The starting nanobody covers a short helix and its flanking loops near the C terminus of the target, a KTSC domain-containing protein from Sutterella.

Target: MKRIPIHRGGITSAGYDRTRRWLDVEFDTKRVLRAENVGSEIADRFLHSSAPHEYWKEEIEDVYTVREISAKESDEEKPAAKKSIDDLKRLFGDL

Starting binder: QVQLQESGGGLVQAGGSLRLSCAKSGRGYIIEINGWFRQAPGKEREFVAAIEVADGVANYADSVKGRFTILRDKGMNTAYLQMNSLEPEDTAVYYCAAYMRDIRSGLSSPFWGQGTQVTVSS

A model of the two together, with the target as the first chain:
Amino acid sequence: MKRIPIHRGGITSAGYDRTRRWLDVEFDTKRVLRAENVGSEIADRFLHSSAPHEYWKEEIEDVYTVREISAKESDEEKPAAKKSIDDLKRLFGDL
Amino acid sequence: QVQLQESGGGLVQAGGSLRLSCAKSGRGYIIEINGWFRQAPGKEREFVAAIEVADGVANYADSVKGRFTILRDKGMNTAYLQMNSLEPEDTAVYYCAAYMRDIRSGLSSPFWGQGTQVTVSS
């Protein structure tokens, strides 16, 4: 899964995998926590929050199953390979 | 409902520059990828450029590399195509496109603008 930079509220990056319904959050401590079975609406609200650490604590951490993932799991879940021009054309229905 | 609207097209001399804009209106969708395509008369529509919102990675067709730059305004749901060193073969209708996720369903799908004419005179 691809994580985007946050650099706010003690959070370094976060990402969402819609298919697996995983929300991954990397903290400045280098810990990566995975919230499972998170809907896209909640994930979008977290990712666009002006106070993401508060949103995590209040709306996610105690509501969803959360586990810490290892550096190896996080590396295996790093962003998919760069999309080719053909991949982009397919997404837009141009091929 | 959501809409994409291009602006900034027009007539320009070879070697000149234009900046196209694409504004998203409407709520309930999150842009994942902004793209630009173009279609010259009698030709198939071709890819020009795209930028992925999550990591800022941009891709360009070989014919425009080094001359065109795709940009985003993070706060305004607006994408741009800066076109420099324009050539007559760049003449086309330019289409804004966005691959967007519906926040209610979680499903992503493509959306297209209406197109803006760019004409480069020799």
């Amino acid at each position: 899964m691809k994580r985007i930079p946050i650099h706010r509220g003690g959070i370094t990056s976060a990402g969402y995998d819609r298919t697996r319904r995983w929300l991954d959050v990397e903290f400045d401590t280098k810990r990566v926590l995975r919230a499972e079975n998170v809907g896209s609406e909640i994930a979008d609200r977290f990712l666009h929050s002006s106070a993401p650490h508060e949103y995590w604590k209040e709306e996610i951490e105690d509501v969803y199953t959360v586990r810490e993932i290892s550096a190896k799991e996080s590396d295996e879940e790093k962003p998919a390979a760069k999309k080719s021009i053909d991949d982009l054309k397919r997404l837009f229905g141009d091929l | 409902q959501v809409q994409l609207q291009e602006s900034g097209g027009g007539l320009v001399q070879a070697g000149g520059s234009l900046r196209l804009s694409c504004a998203k209106s409407g709520r309930g969708y999150i842009i994942e990828i902004n793209g630009w395509f173009r279609q010259a008369p009698g030709k198939e529509r071709e890819f020009v450029a795209a930028i992925e919102v999550a990591d800022g990675v941009a891709n360009y067709a070989d014919s425009v590399k080094g001359r065109f730059t795709i940009l985003r305004d993070k706060g305004m749901n607006t994408a741009y195509l800066q076109m420099n060193s324009l050539e007559p073969e760049d003449t086309a209708v330019y289409y804004c496109a966005a691959y967007m996720r519906d926040i209610r369903s979680g499903l992503s799908s493509p959306f297209w603008g209406q197109g803006t004419q760019v004409t480069v005179s020799s």

Target F92 lies against binder I33, F37, A97, Y99, P110 and W112, while binder E52 and R45 form salt bridges with target K83 and D94, respectively. Structures and mutation effects alike come from computational prediction, with nothing measured. Each trial mutates the template, meaning the best design so far.

## Trial 1

E52→W/P110→L gives a poorer predicted binder. In the template, CDR2 E52 pairs with target K83, and CDR3 P110 rests on target F92. The variant cannot be placed reliably, so losing the charge pair is only a possible cause.

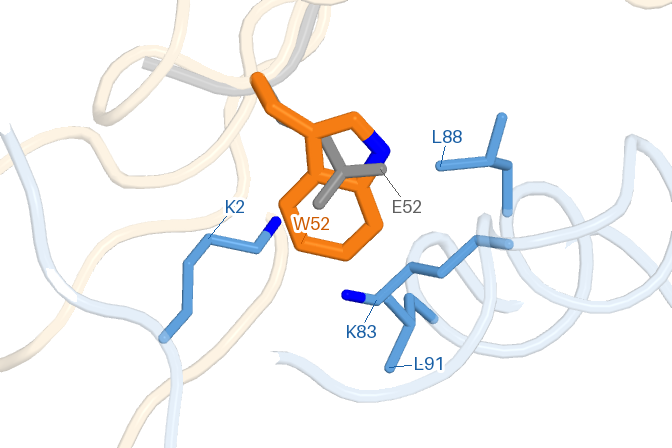
E52→W laid onto the template's pose near target K2, K83, L88 and L91, with the old side chain gray, the new one orange and target residues blue. The close-ups each come from a single predicted structure, whose polar contacts are dashed; the description keeps to bonds found in a majority of the models.

## Trial 2

R101→Y is predicted to be strongly advantageous and becomes the template. The CDR3 arginine has no stable contact, whereas tyrosine hydrogen-bonds to the backbone of target K2 and Y16 and lies against K2, I4 and L47. The pose shifts, bringing CDR1 Y29 to target H48 and CDR1 I30 to target I4 and L47. A neutral ring with a polar tip probably suits this partly hydrophobic, lysine-bearing patch better than a positive charge.

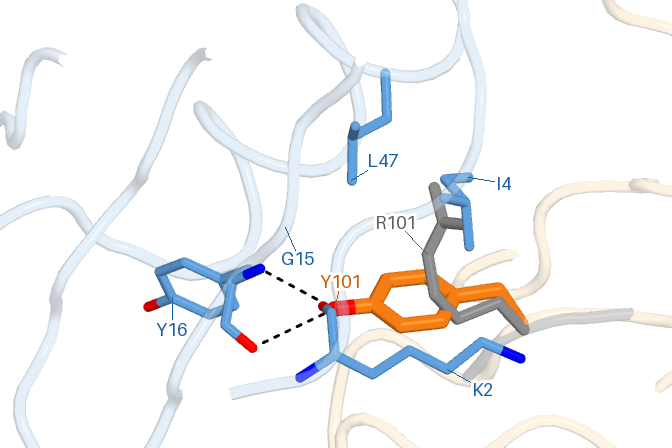
R101→Y with target K2, I4, G15, Y16 and L47, the old binder laid onto the new pose.

## Trial 3

I33→P/Y101→F yields a much poorer predicted binder. No dependable pose emerges. Phenylalanine lacks the hydroxyl available for bonding to the target backbone, and proline may distort CDR1 where I33 meets target K83, L88 and F92. Either could be responsible.

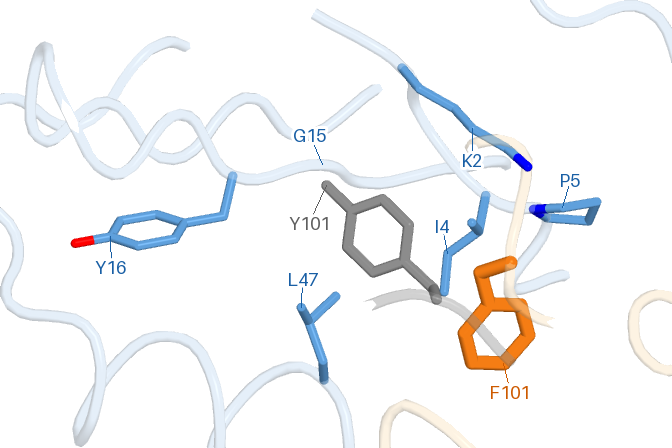
Y101→F laid onto the template's pose near target K2, I4, Y16 and L47.

## Trial 4

I103→W/P110→L is predicted to be severely damaging. The template's CDR3 I103 touches target S40 and D44, and its P110 touches target F92. Larger side chains may crowd either site, but the variant's placement is too uncertain to tell.

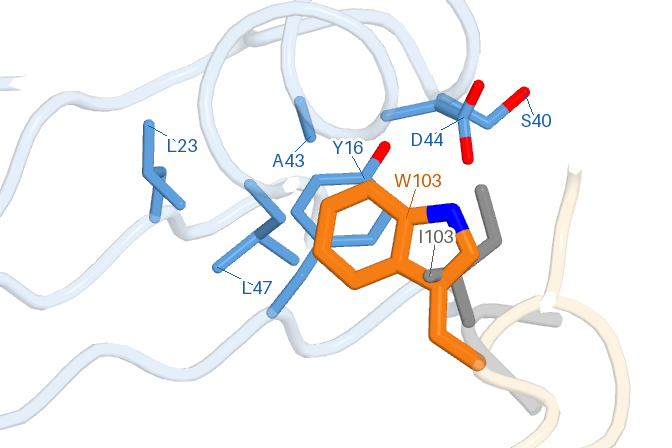
I103→W near target Y16, S40, A43, D44 and L47.

## Trial 5

With R104→Y, the design is a far poorer predicted binder. Both side chains at this CDR3 position lie against target R18, while binder Y101 loses contact with target L47. These small differences do not explain so large a drop.

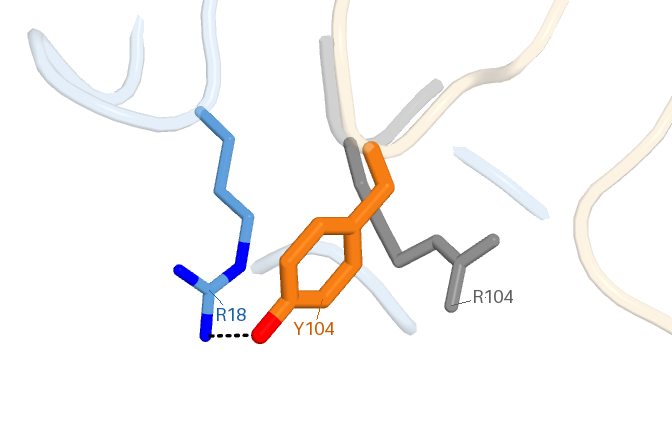
R104→Y beside target R18.

## Trial 6

I33→L/A54→Y is predicted to be damaging. Leucine trades target K83 for L91, and the CDR2 tyrosine keeps target P5 and H7 but loses I6. Binder R27 also approaches target R45, a possible source of repulsion. The two mutations' effects cannot be separated.

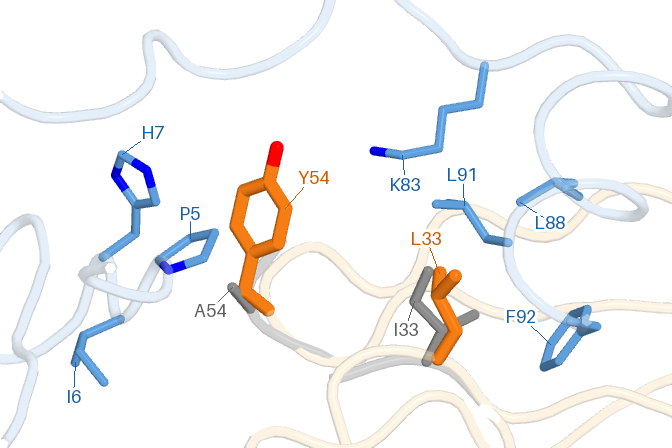
I33→L/A54→Y with target P5, I6, H7, K83, L88, L91 and F92.

## Trial 7

I103→L makes a poorer predicted binder. Leucine keeps target D44 but leaves S40 for Y16 and L47, and binder Y101 loses target L47. Since the two side chains are equal in size, branching seems to matter here.

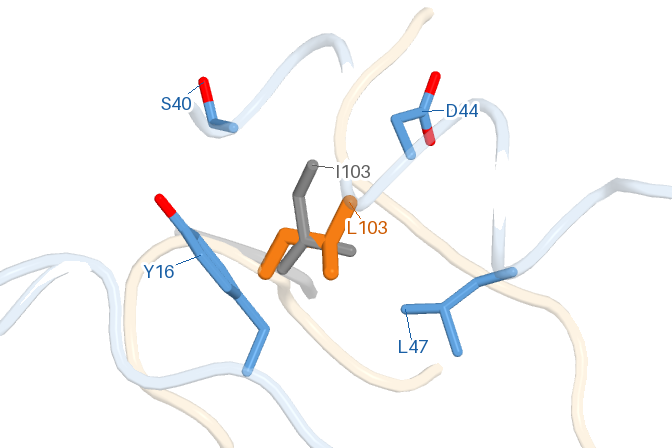
I103→L among target Y16, S40, D44 and L47.

## Trial 8

R27→M/E32→I/I103→L is predicted to be highly damaging. Leucine repeats its previous contacts, and binder position 27 only grazes target D44 either way. Isoleucine at CDR1 position 32 retains target I4 but forfeits the salt bridge to target K2, which also loses packing from binder Y101 and a hydrogen bond from binder S108. Disruption around that lysine plausibly adds to the leucine's cost.

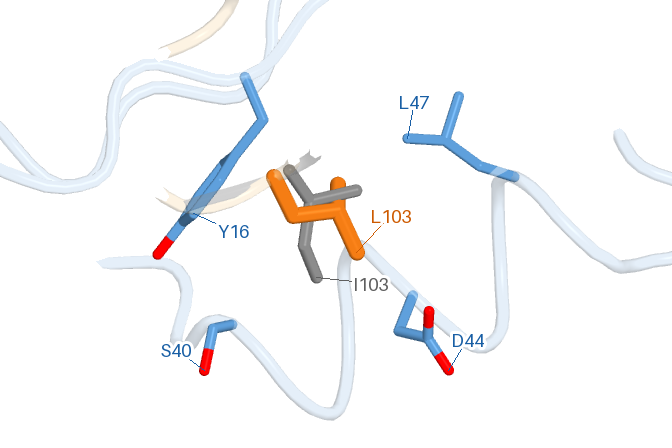
I103→L in the triple mutant, with target Y16, S40, D44 and L47.

## Trial 9

A54→G is predicted to be tolerated, and the template stays as it is. Alanine rests on target P5, I6 and H7, which glycine merely brushes, while binder M76 gains target R8. The methyl group appears dispensable.

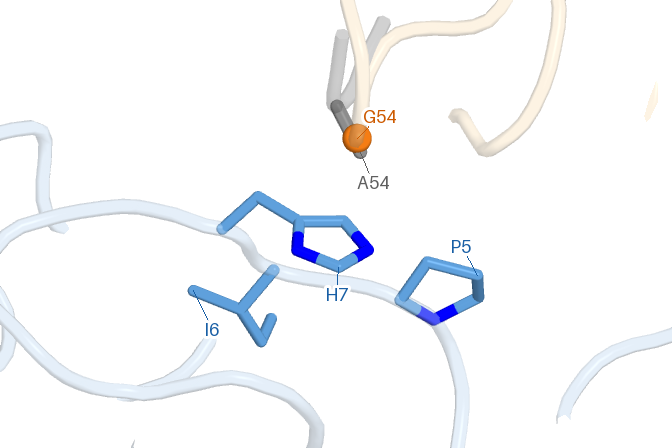
A54→G beside target P5, I6 and H7.

## Trial 10

G28→Y/I31→T produces a better predicted binder, and both CDR1 mutations enter the template. Where glycine hardly reaches target D44, tyrosine lies against S40 and D44 and adds a backbone hydrogen bond to D44. Binder position 31 has no stable contact before or after, making tyrosine the likelier contributor, though it is not tested alone. Binder Y101 again loses target L47, so that contact seems inessential.

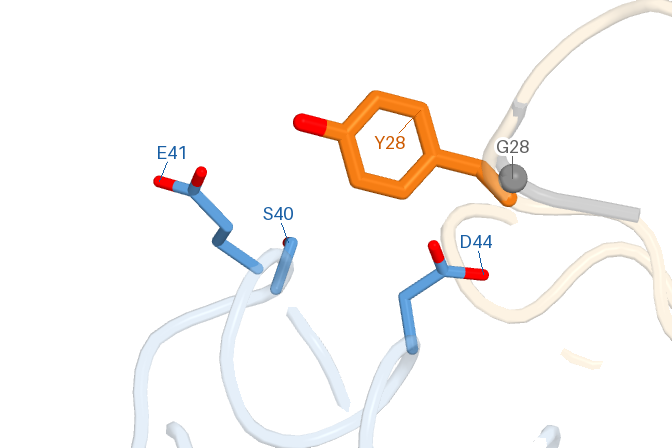
G28→Y with target S40, E41 and D44.

## Trial 11

R27→Q/Y99→L/P110→N is predicted to be damaging. Glutamine gives up the salt bridge that arginine now makes with target E41, and leucine only skims target L91 and F92, where the CDR3 tyrosine sat closely. Asparagine keeps target F92 and hydrogen-bonds to the L91 backbone, apparently without compensating.

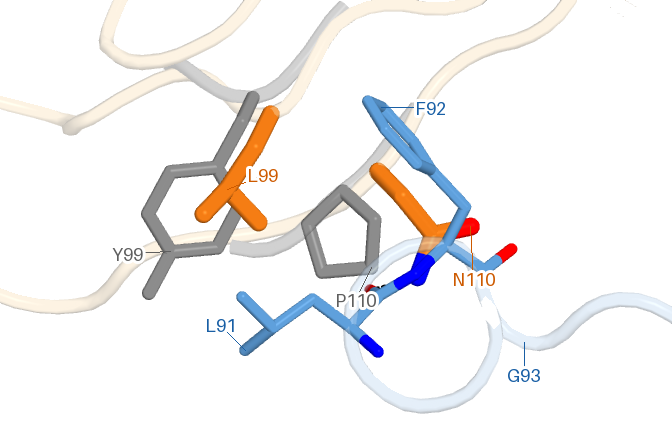
Y99→L/P110→N near target L91, F92 and G93.

## Trial 12

A54→G/R104→E/L107→N is predicted to be advantageous, and all three mutations carry forward. Glutamate stays against target R18, adding a salt bridge to it and a hydrogen bond to target S40. Glycine, neutral on its own earlier, again loosens contact with target P5 to H7, and binder position 107 has no steady partner. Replacing like charges with an opposite pair is the likeliest explanation, although no variant isolates it.

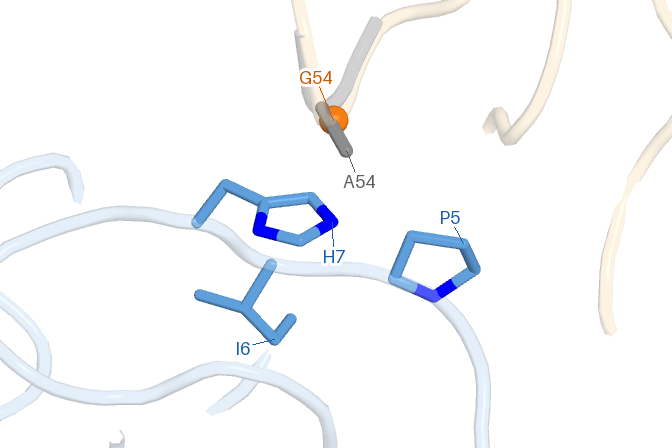
A54→G in the triple mutant, beside target P5, I6 and H7.

## Trial 13

G54→N/Y99→S/S108→E results in a much poorer predicted binder. Asparagine meets target P5 and H7, and serine keeps target F92 but loses L91. Glutamate replaces a hydrogen bond to target K2 with salt bridges to K2 and K83, while binder E32 loses target K2 and I4. The new acid may displace an existing partner just as the smaller serine thins the helix contact.

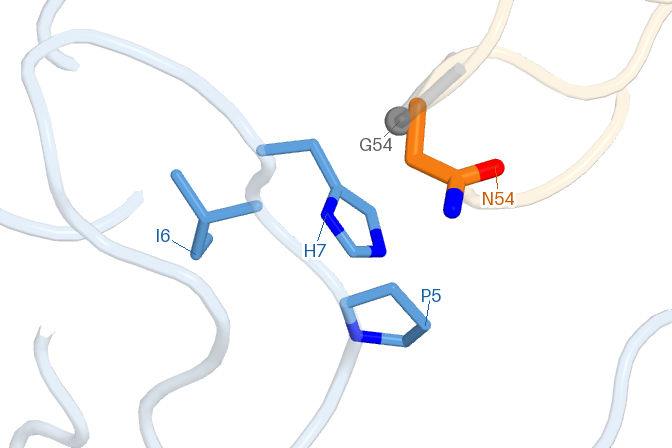
G54→N beside target P5, I6 and H7.

## Trial 14

E32→N/G54→R is predicted to be very damaging. The variant has no trustworthy pose. Asparagine cannot preserve the salt bridge to target K2, and arginine brings bulk and charge to where glycine skirts target P5 to H7. Both are plausible causes.

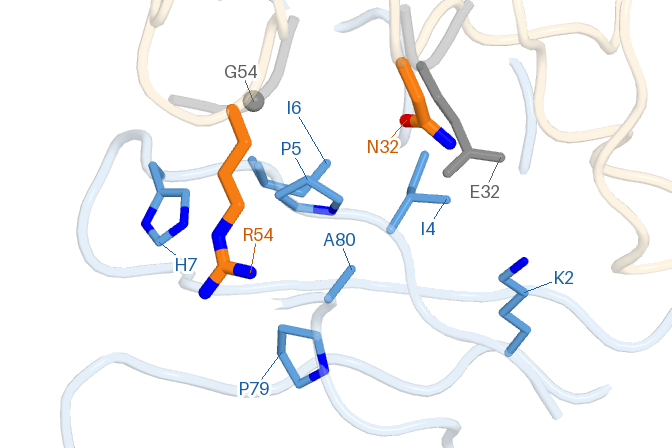
E32→N/G54→R near target K2, I4, P5, I6 and H7.

## Trial 15

R27→Y/G106→Y leaves a far poorer predicted binder. At CDR3 position 106, faint contact with target K2 and Y16 becomes packing against Y16 and R18. Binder position 27 drifts from target E41 and D44 toward H48. Hydrogen bonds from binder K24 to target H48 and from binder Y28 to target D44 disappear, suggesting that the added rings unsettle CDR1.

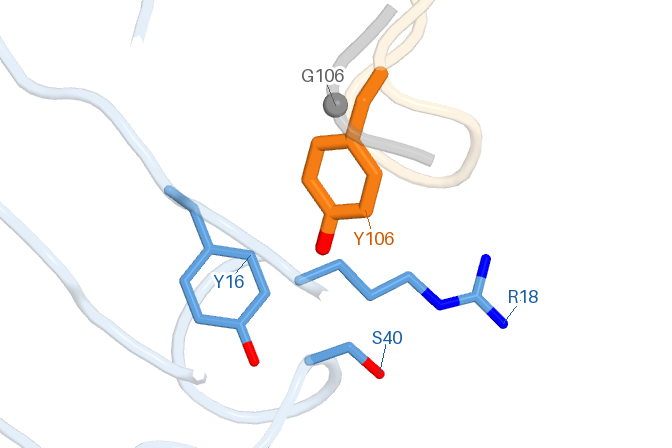
G106→Y with target Y16, R18 and S40.

## Trial 16

I103→F is predicted to be strongly damaging. Phenylalanine keeps isoleucine's current neighbours, target Y16, S40, A43 and D44, and adds L47. However, binder Y101 loses target G15 and its hydrogen bond to the K2 backbone, and binder E104 loses its bond to target S40. The ring probably makes room at their expense.

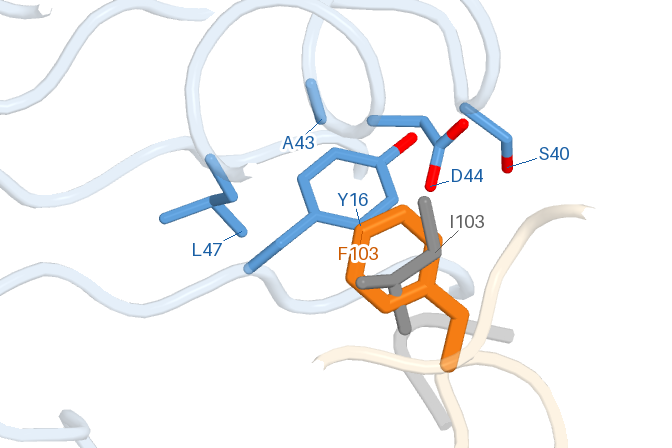
I103→F among target Y16, S40, A43, D44 and L47.

## The resulting design

The best design is the template from trial 12, a far better predicted binder than the start, with a confidently modelled interface. It carries G28→Y/I31→T/A54→G/R101→Y/R104→E/L107→N.

Final binder: QVQLQESGGGLVQAGGSLRLSCAKSGRYYITEINGWFRQAPGKEREFVAAIEVGDGVANYADSVKGRFTILRDKGMNTAYLQMNSLEPEDTAVYYCAAYMYDIESGNSSPFWGQGTQVTVSS

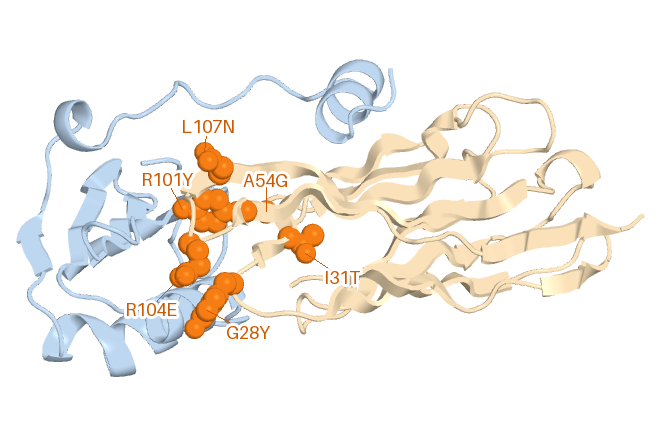
The whole final complex, with the target pale blue, the binder pale orange and side chains that differ from the start as orange spheres.

The predictions favor a binder that holds the target's C-terminal helix while also covering its N-terminal segment and the helix from S40 to H48. Binder I33, F37, F47, Y99, P110 and W112 supply a hydrophobic, largely aromatic surface for target L88, L91 and F92.

The clearest preferences are in CDR3: tyrosine at 101, bonding to the target backbone, and isoleucine at 103, where both leucine and phenylalanine fare worse. Combined mutations suggest tyrosine at binder position 28 against target S40 and D44, and glutamates at binder positions 32, 52 and 104 facing target K2, K83 and R18, respectively. Alanine or glycine serves at binder position 54.

The predictions disfavor tyrosine at binder position 104, extra bulk at 103 and, less certainly, smaller side chains at 99 or removal of the paired glutamates. New contacts that displace established hydrogen bonds or salt bridges appear best avoided.